# Nanobody design against a CdiI immunity protein

The target is a CdiI immunity protein domain-containing protein from Methylobacterium.

Target sequence: MKPSPEFEKFGIRFIQDLDTVASNDEEIYNFVLKHFLGEERVRLRDFIDHALREASDSELLQLWGSVDADIYFPTAADLRAMLTGARDRL

Starting nanobody, numbered sequentially along its chain: QVQLVETGGGLVQAGGSLRLSCATSGFFFIFSTGGWYRQAPGKERELVASITSGGTPNYADSVKGRFTISRDNAKNTISLEMNSLKPDDTAVYYCNIELFTKRGRENWGQGTQVTVSS

Computed backbone of the complex, before any changes:
């Protein structure tokens, strides 16, 4: 599964020092999602929902490995939890 | 920055129990490992127990079967239940959070003293 442009843009928000710009999970999601407005927001939500439905665990980890994020996820379950949280806020 | 505060230390008789708690300022984001370390006088700081965001614990051999680590992501706490305490468990106990980033990121508390008398 190839990342959409919106998903690539989303991945870049996961910066090395994320804990210096946010103090809890809600502030993390606000930081990573704040630039997704209008049609970009809809396209990101739809891509994440599609990935959660269709990707295998290994495909999902490969998808995340393909974006330029500074945060990694040790298991597919951890990644699915993050993506679910993001989708639910979009 | 994440702030970490340990509580629950104190003086206890050998064979007794203590429960340590680590309150965090809100960063149990799903890709962190929480841990408890200890440092006795004149010794290096050593891992006691760690726990992944998914709840998988790991223990030093010296504490297996006696200590239990847990985390509550909703309350942003990491706890260490210590049973069957021995004088050799006497140390300052430190809470730690490591974030899974490319360069690594660790946050440490100030420590809480545990003293086990014979």
């Amino acid at each position: 599964m190839k990342p959409s442009p919106e998903f690539e843009k989303f991945g870049i928000r996961f910066i090395q020092d994320l804990d210096t710009v946010a103090s809890n999970d809600e502030e993390i999601y606000n930081f990573v999602l704040k630039h997704f407005l209008g049609e970009e927001r809809v396209r990101l939500r739809d891509f994440i929902d599609h990935a959660l439905r269709e990707a295998s665990d290994s495909e999902l980890l490969q998808l995340w490995g393909s974006v330029d994020a500074d945060i990694y996820f040790p298991t597919a379950a951890d990644l699915r939890a993050m993506l679910t949280g993001a989708r639910d806020r979009l | 920055q994440v702030q970490l505060v340990e509580t629950g230390g104190g003086l206890v008789q050998a064979g007794g129990s203590l429960r340590l708690s680590c309150a965090t300022s809100g960063f149990f984001f799903i890709f962190s490992t929480g841990g408890w370390y200890r440092q006795a006088p004149g010794k290096e700081r050593e891992l006691v127990a760690s726990i992944t965001s998914g709840g998988t614990p790991n223990y030093a051999d010296s504490v297996k079967g006696r200590f239990t680590i847990s985390r509550d992501n909703a309350k942003n706490t990491i706890s260490l239940e210590m049973n069957s305490l021995k004088p050799d468990d006497t140390a300052v106990y430190y809470c730690n959070i490591e974030l899974f980033t490319k360069r690594g990121r660790e946050n440490w508390g100030q420590g809480t003293q545990v003293t086990v008398s014979s």

Every structure and binding outcome here is computed, and none is measured.

## CDR1 and CDR3 along the target's surface

Step 1. Binder F28 in CDR1 grazes target D25, while R105 in CDR3 forms salt bridges with target D17 and D19. Would F28N with R105S make a stronger or weaker binder?

Prediction: Weaker, so the starting design remains the baseline. The variant cannot be placed reliably. Losing a positive charge beside two aspartates is a plausible cause, though F28N may contribute.

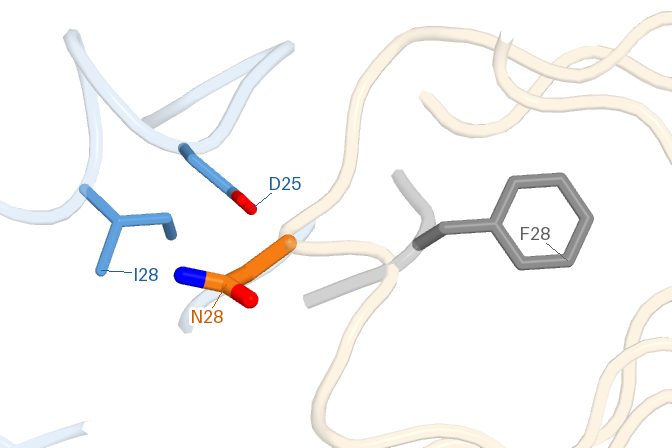
F28N, overlaid on the baseline pose near target D25 and I28, with the old side chain gray, the new one orange and target residues blue. The close-ups each come from a single predicted structure, whose polar contacts are dashed; some don't hold up in repeat predictions, and the text doesn't count them.

Step 2. In CDR3, R103 forms a salt bridge with target D17 and packs against target Q16, which its backbone also hydrogen-bonds. G104 just brushes the same glutamine. What is the effect of R103Q with G104Y on binding?

Prediction: Negative, and the baseline stays. No dependable pose emerges. Glutamine gives up the charge, and tyrosine may restrict a loop shape that glycine allows.

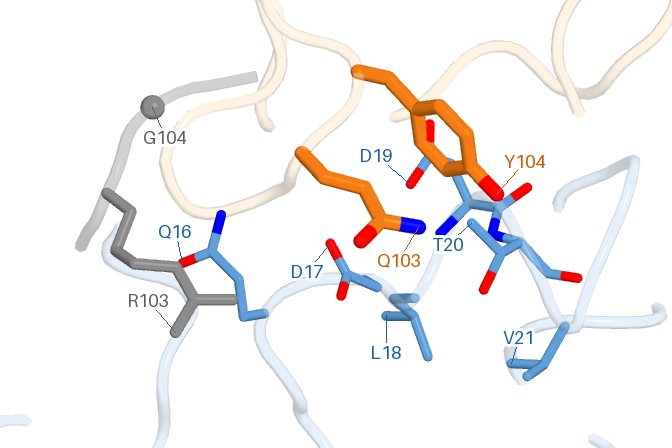
R103Q and G104Y, overlaid on the baseline pose beside target Q16, D17 and D19.

Step 3. Binder F31 in CDR1 rests on target F73. F100 in CDR3 packs against target Y72 and P74 and shares a backbone hydrogen bond with that tyrosine. Is the F31N, F100N variant tighter or looser?

Prediction: Tighter, and it becomes the baseline. N31 meets target I71, N100 keeps its predecessor's contacts, and binder I30 gains target I28. Position 100 evidently needs no ring, but neither mutation can be credited alone.

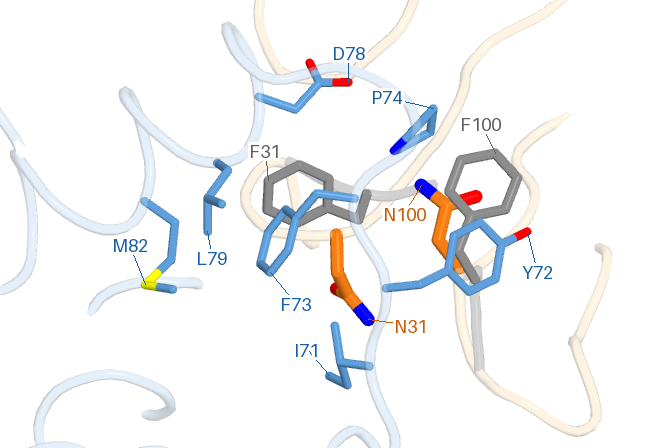
F100N and F31N beside target I71, Y72, F73 and P74.

## CDR2 and the neighboring loops around target D78

Step 4. In CDR2, S53 and G55 lightly touch target D78, while binder R105 bridges target D17 and D19. Should a variant with S53T, G55Q and R105K get priority?

Prediction: No particular reason; binding is about the same, and the baseline stays. T53 remains marginal and Q55 finds no lasting partner. K105 keeps both salt bridges, suggesting that either positive side chain serves here.

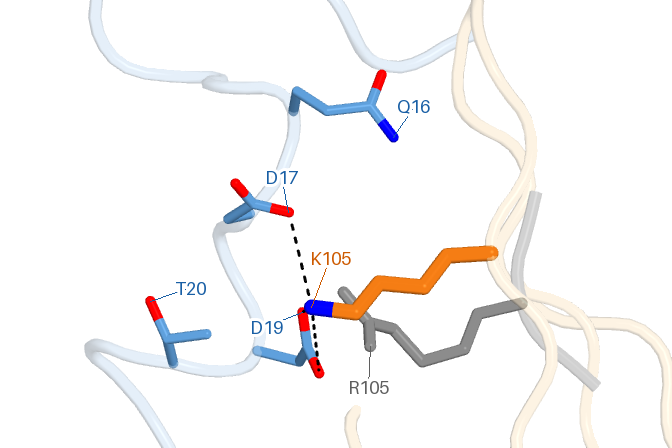
R105K beside target D17 and D19.

Step 5. Binder S53 skims target D78, T56 rests on target T75, and N100 lies along target Y72 and P74. Do S53K, T56N and N100I together improve or spoil binding?

Prediction: They spoil it badly and are dropped. The variant has no trustworthy pose. Isoleucine, which branches next to the backbone, might disturb the pairing with target Y72, but either CDR2 mutation could be responsible.

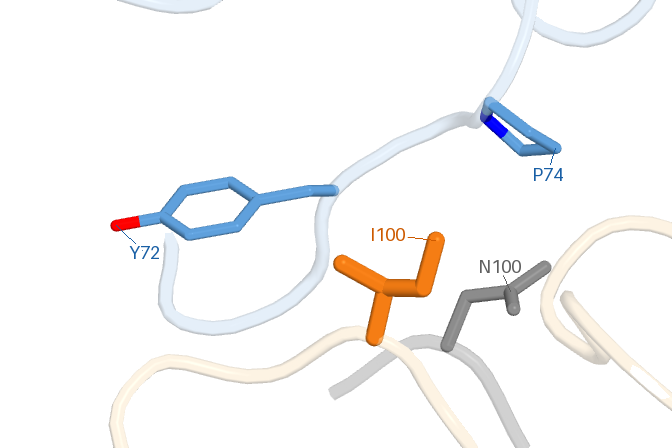
N100I beside target Y72 and P74.

Step 6. Binder F28 has only glancing contact with target N24 and D25, and T56 packs against target T75. Does F28T with T56S sacrifice binding strength?

Prediction: Yes, and the baseline stays. The placement is too uncertain to read contacts from. Both variants that replace T56 lose ground, so its packing may matter, although neither tests it alone.

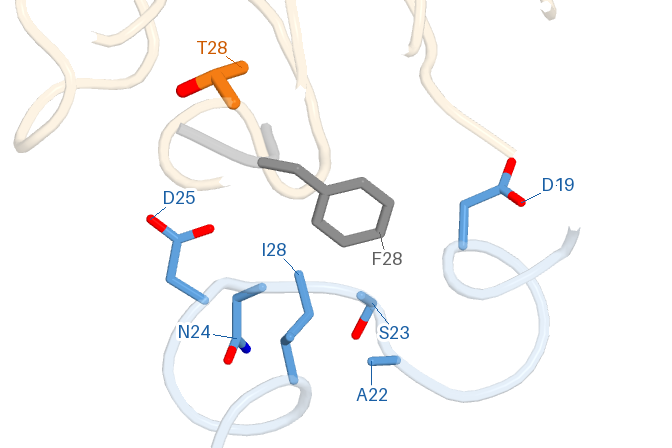
F28T near target N24, D25 and I28.

Step 7. In CDR2, T52 packs against target P74 and D78 and hydrogen-bonds to the aspartate. Binder G104 grazes target Q16. Would T52I with G104I give a stronger or weaker binder?

Prediction: Much weaker, so neither is kept. No reliable pose is found. Isoleucine lacks the hydroxyl that suits target D78, and a bulky residue at binder position 104 may add strain.

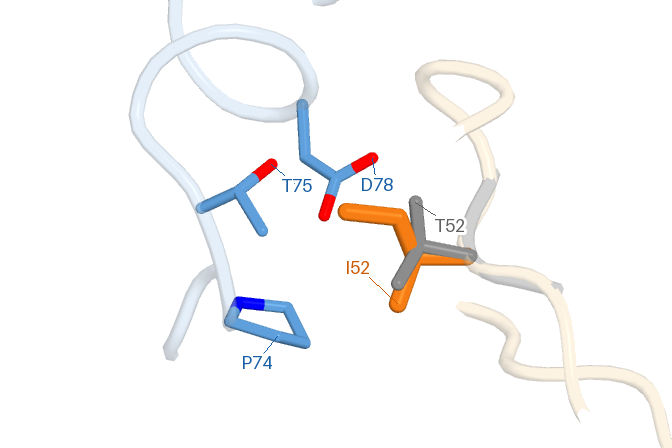
T52I, overlaid on the baseline pose beside target P74, T75 and D78.

Step 8. The backbone of binder G54 hydrogen-bonds to target D78, and L99 in CDR3 leans on target D19. What do G54A and L99F do to binding?

Prediction: The effect is positive, and both join the baseline. A54 keeps the hydrogen bond and adds packing against target A77 and D78, while F99 still meets target D19. The backbone of binder S53 also bonds to target D78, though binder I30 loses target I28. A snugger CDR2 may explain the gain, but the phenylalanine could share in it.

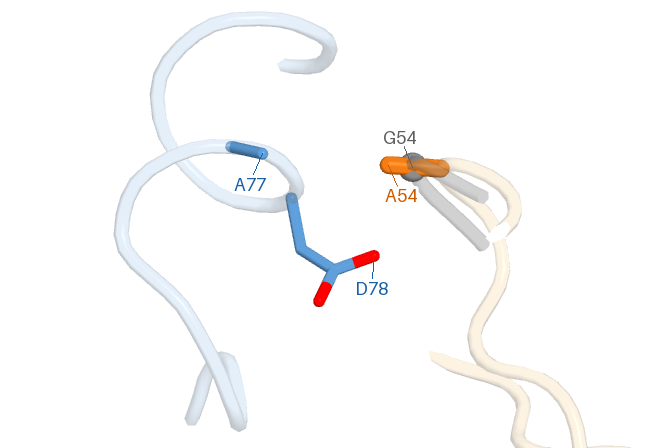
G54A beside target A77 and D78.

## The loops around target I28, I71 and Q16

Step 9. Binder N31 sits against target I71. Is the N31L variant a tighter or looser binder?

Prediction: Tighter, and L31 is carried forward. It packs against target I28 and F73. CDR1 also rearranges, with F28 picking up target D19, A22 and S23 as F27 and F29 lose packing there. This mutation acts alone, and leucine probably suits the hydrophobic patch better than a polar amide does.

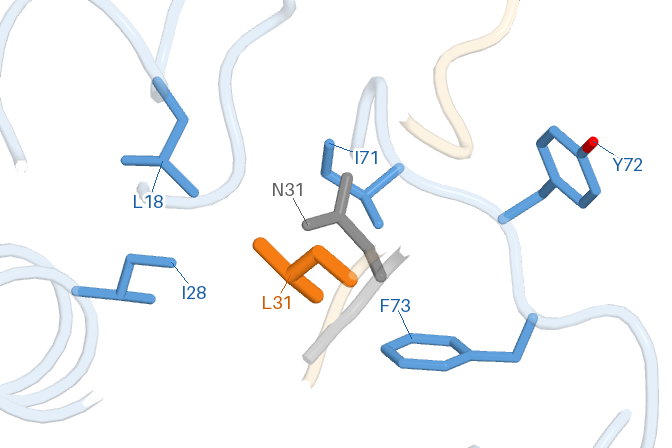
N31L among target L18, I28, I71 and F73.

Step 10. In CDR3, T101 hydrogen-bonds to target Q16 and packs against both it and target I71. Is T101Y worth prioritizing?

Prediction: No; binding falls sharply, and the baseline stays. Y101 reaches further, touching target D17 and hydrogen-bonding to target L18 and D19, and binder K102 gains packing. However, the hydrogen bonds from binder positions 101 and 103 to target Q16 disappear, as does the packing of binder R105 on target D19. The ring seems to displace interactions worth more than those it adds.

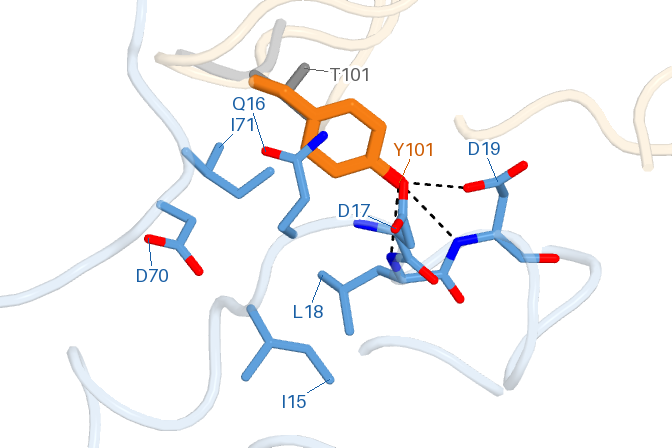
T101Y among target Q16, D17, L18, D19 and I71.

Step 11. Binder S53 now hydrogen-bonds to target D78 through backbone and side chain, and T101 bonds to target Q16. Does S53D with T101D help or harm binding?

Prediction: It does severe harm and is discarded. The variant finds no convincing pose. Repulsion is a likely reason, since one new carboxylate would face target D78 and the other would lie near target D70.

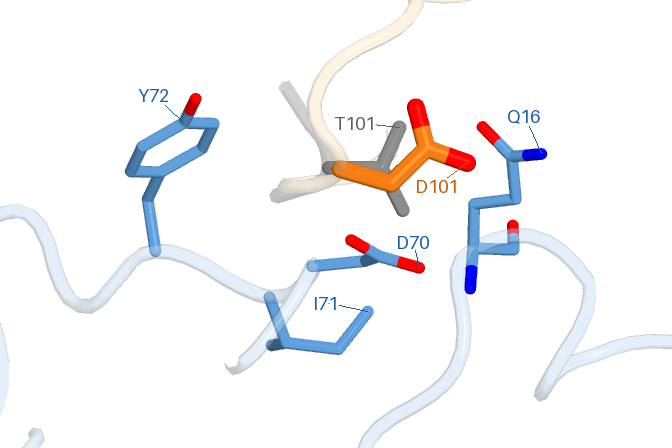
T101D near target Q16, D70 and I71.

Step 12. G26 in CDR1 brushes target S23, while binder T52 packs against target P74 and hydrogen-bonds to target D78. Does G26A with T52I cost binding strength?

Prediction: Yes, a great deal, and the baseline stays. A26 packs against target S23, but I52 only leans on target D78, without the hydrogen bond. Bonds from binder I30 to target D25 and from binder E98 to target Y72 also vanish. T52I features in two large losses with different partners, which points to the threonine hydroxyl without proving its role.

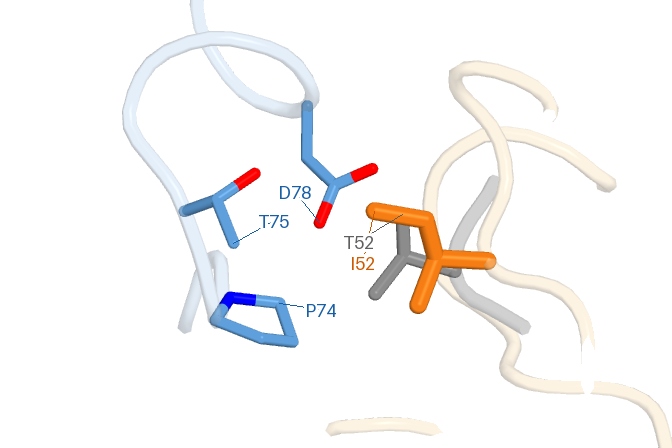
T52I beside target P74, T75 and D78.

Step 13. In CDR1, F29 hydrogen-bonds to target D25 through its backbone. Would F29M make the binder stronger or weaker?

Prediction: Neither; it is comparable, and F29 stays in the baseline. M29 keeps the bond and adds packing against target D25. The ring appears to contribute little.

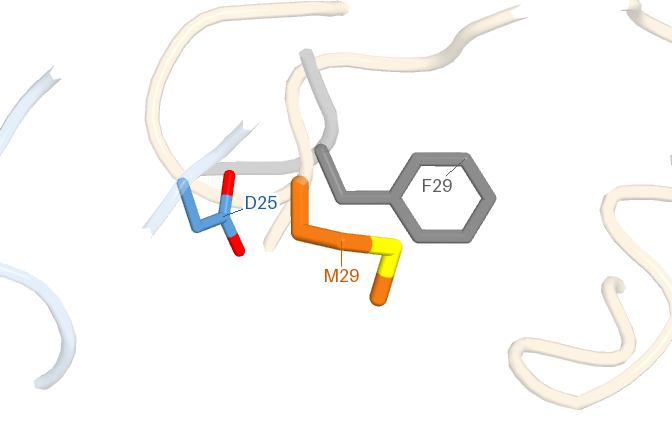
F29M beside target D25.

Step 14. Binder F28 now spreads across target D19, A22, S23, N24 and I28. Binder T101 touches target I71 and bonds to target Q16. What is the effect of F28S with T101S?

Prediction: Positive, and this is the new baseline. S28 keeps target N24 and I28 and hydrogen-bonds to target D25. S101 releases target I71 but still bonds to target Q16, as the backbone of binder K102 now does too. Binder I30 trades target Y29 for A81 and M82, and binder E98 loses its bond to target Y72. The smaller side chains may let both loops settle. Yet the earlier variants with asparagine or threonine at position 28 lost ground, so the gain may depend on S101 or the intervening mutations.

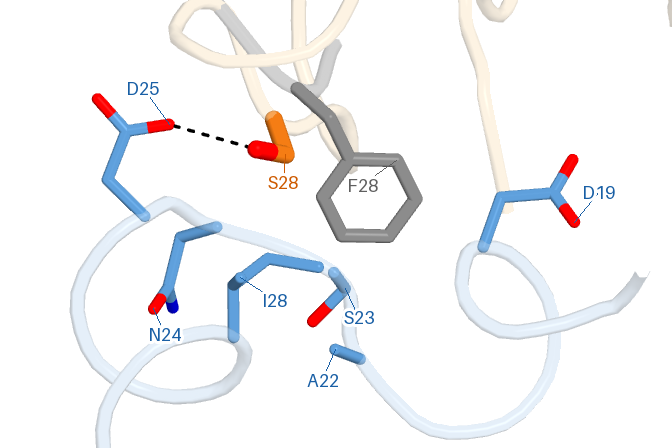
F28S near target N24, D25 and I28.

## CDR3 by target D17 and D70, and its neighboring loops

Step 15. Binder K102 pairs with target D70 through a backbone hydrogen bond and a salt bridge, and R103 forms a salt bridge with target D17. Both backbones bond to target Q16. Is the K102R, R103T variant tighter or looser?

Prediction: Looser, so the baseline stays. R102 only skims target Q16 and D70, T103 merely packs against target Q16, and binder N100 loses target P74. The tip of the loop seems to lose its polar anchors.

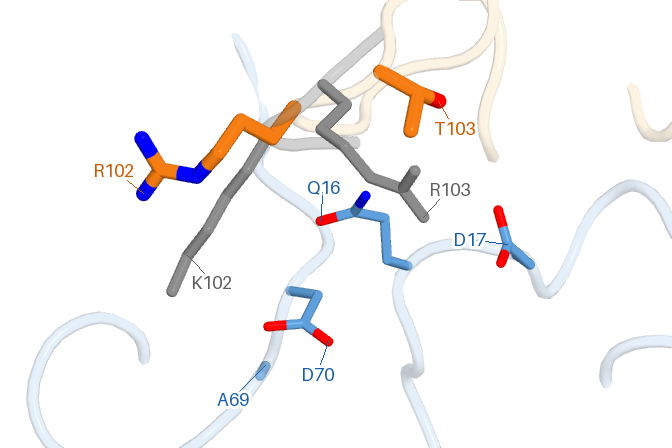
K102R and R103T near target Q16, D17 and D70.

Step 16. Binder S53 bonds to target D78 through backbone and side chain, and K102 holds target D70 and Q16. Does S53A with K102R deserve priority?

Prediction: Not especially; binding is about level, and the baseline stays. A53 keeps the backbone bond, so the hydroxyl looks dispensable. R102 retains the lysine's contacts and adds a bond to the backbone of target A69. This makes R103T the likelier cause of the previous loss.

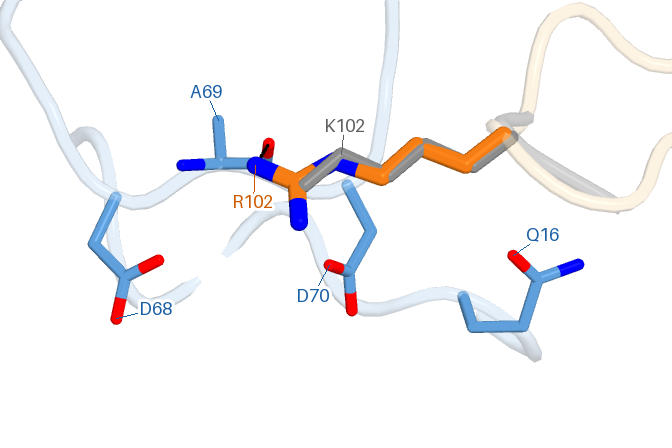
K102R near target Q16, A69 and D70.

Step 17. Binder F99 packs against target L18, D19 and I71, and G104 grazes target Q16. Do F99H and G104L improve or spoil binding?

Prediction: They spoil it greatly and are dropped. H99 loses target L18, which binder L31 picks up, and L104 has no stable contact. Binder S101, K102 and R103 all lose their hydrogen bonds to target Q16. Every variant replacing G104 fares worse, suggesting that the loop needs glycine's flexibility, although each carries a second mutation.

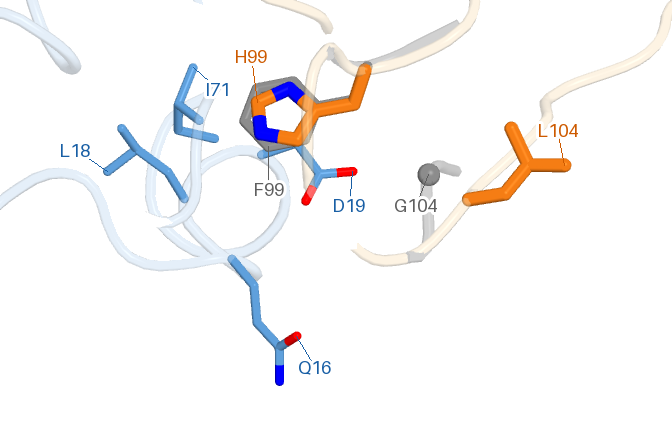
F99H and G104L near target Q16, L18, D19 and I71.

Step 18. The backbone of binder F29 bonds to target D25, G34 in CDR1 has no consistent target contact, and S53 bonds to target D78. Do F29P, G34S and S53A sacrifice binding strength?

Prediction: No, strength improves, and all three are kept. P29 only grazes target D25, S34 stays clear of the target, and A53 retains its backbone bond. Binder K102 loses its bond to target Q16. The contacts do not explain the gain, though proline might stiffen CDR1 in a useful shape.

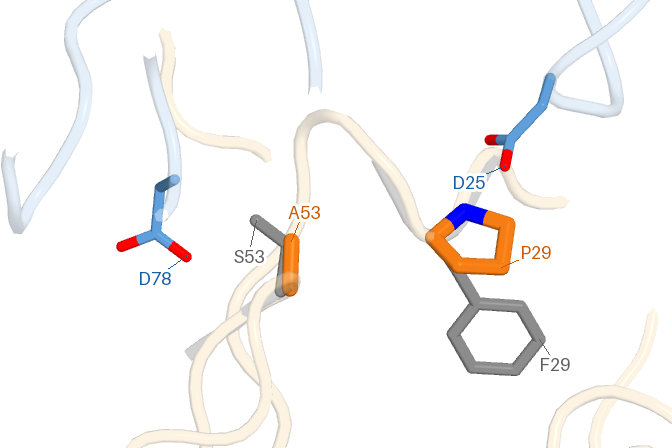
S53A and F29P beside target D78 and D25.

## What this target wants from a binder

The best design comes from step 18 and carries F28S, F29P, F31L, G34S, S53A, G54A, L99F, F100N and T101S. It is predicted to bind far better than the starting design, with a confidently modelled interface.

Final nanobody: QVQLVETGGGLVQAGGSLRLSCATSGFSPILSTSGWYRQAPGKERELVASITAAGTPNYADSVKGRFTISRDNAKNTISLEMNSLKPDDTAVYYCNIEFNSKRGRENWGQGTQVTVSS

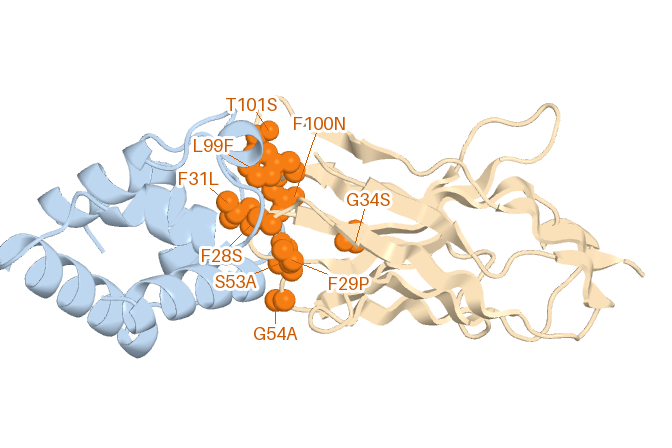
The whole final complex, with the target pale blue, the binder pale orange and side chains that differ from the start shown as orange spheres.

In CDR1, the predictions favor hydrophobic side chains at positions 30 and 31, with isoleucine against target A81 and M82 and leucine against target I28, I71 and F73. Positions 28 and 29 need no aromatic ring.

In CDR2, they favor a hydroxyl at position 52 and small residues at 53 and 54, whose backbones help hold target D78. Threonine at 56 appears worth keeping.

In CDR3, they favor phenylalanine at 99 against target L18, D19 and I71, backbone pairing of positions 100 and 102 with target Y72 and D70, and a small hydroxyl side chain at 101 for target Q16. Positive residues suit the acidic surroundings, with lysine or arginine at 102 and 105 and arginine at 103.

The predictions argue most clearly against tyrosine at 101. With less certainty, because the mutations come in combination, they also disfavor isoleucine at 52, bulky residues at 104, loss of charge at 103 or 105, and new negative charges facing the target's aspartates.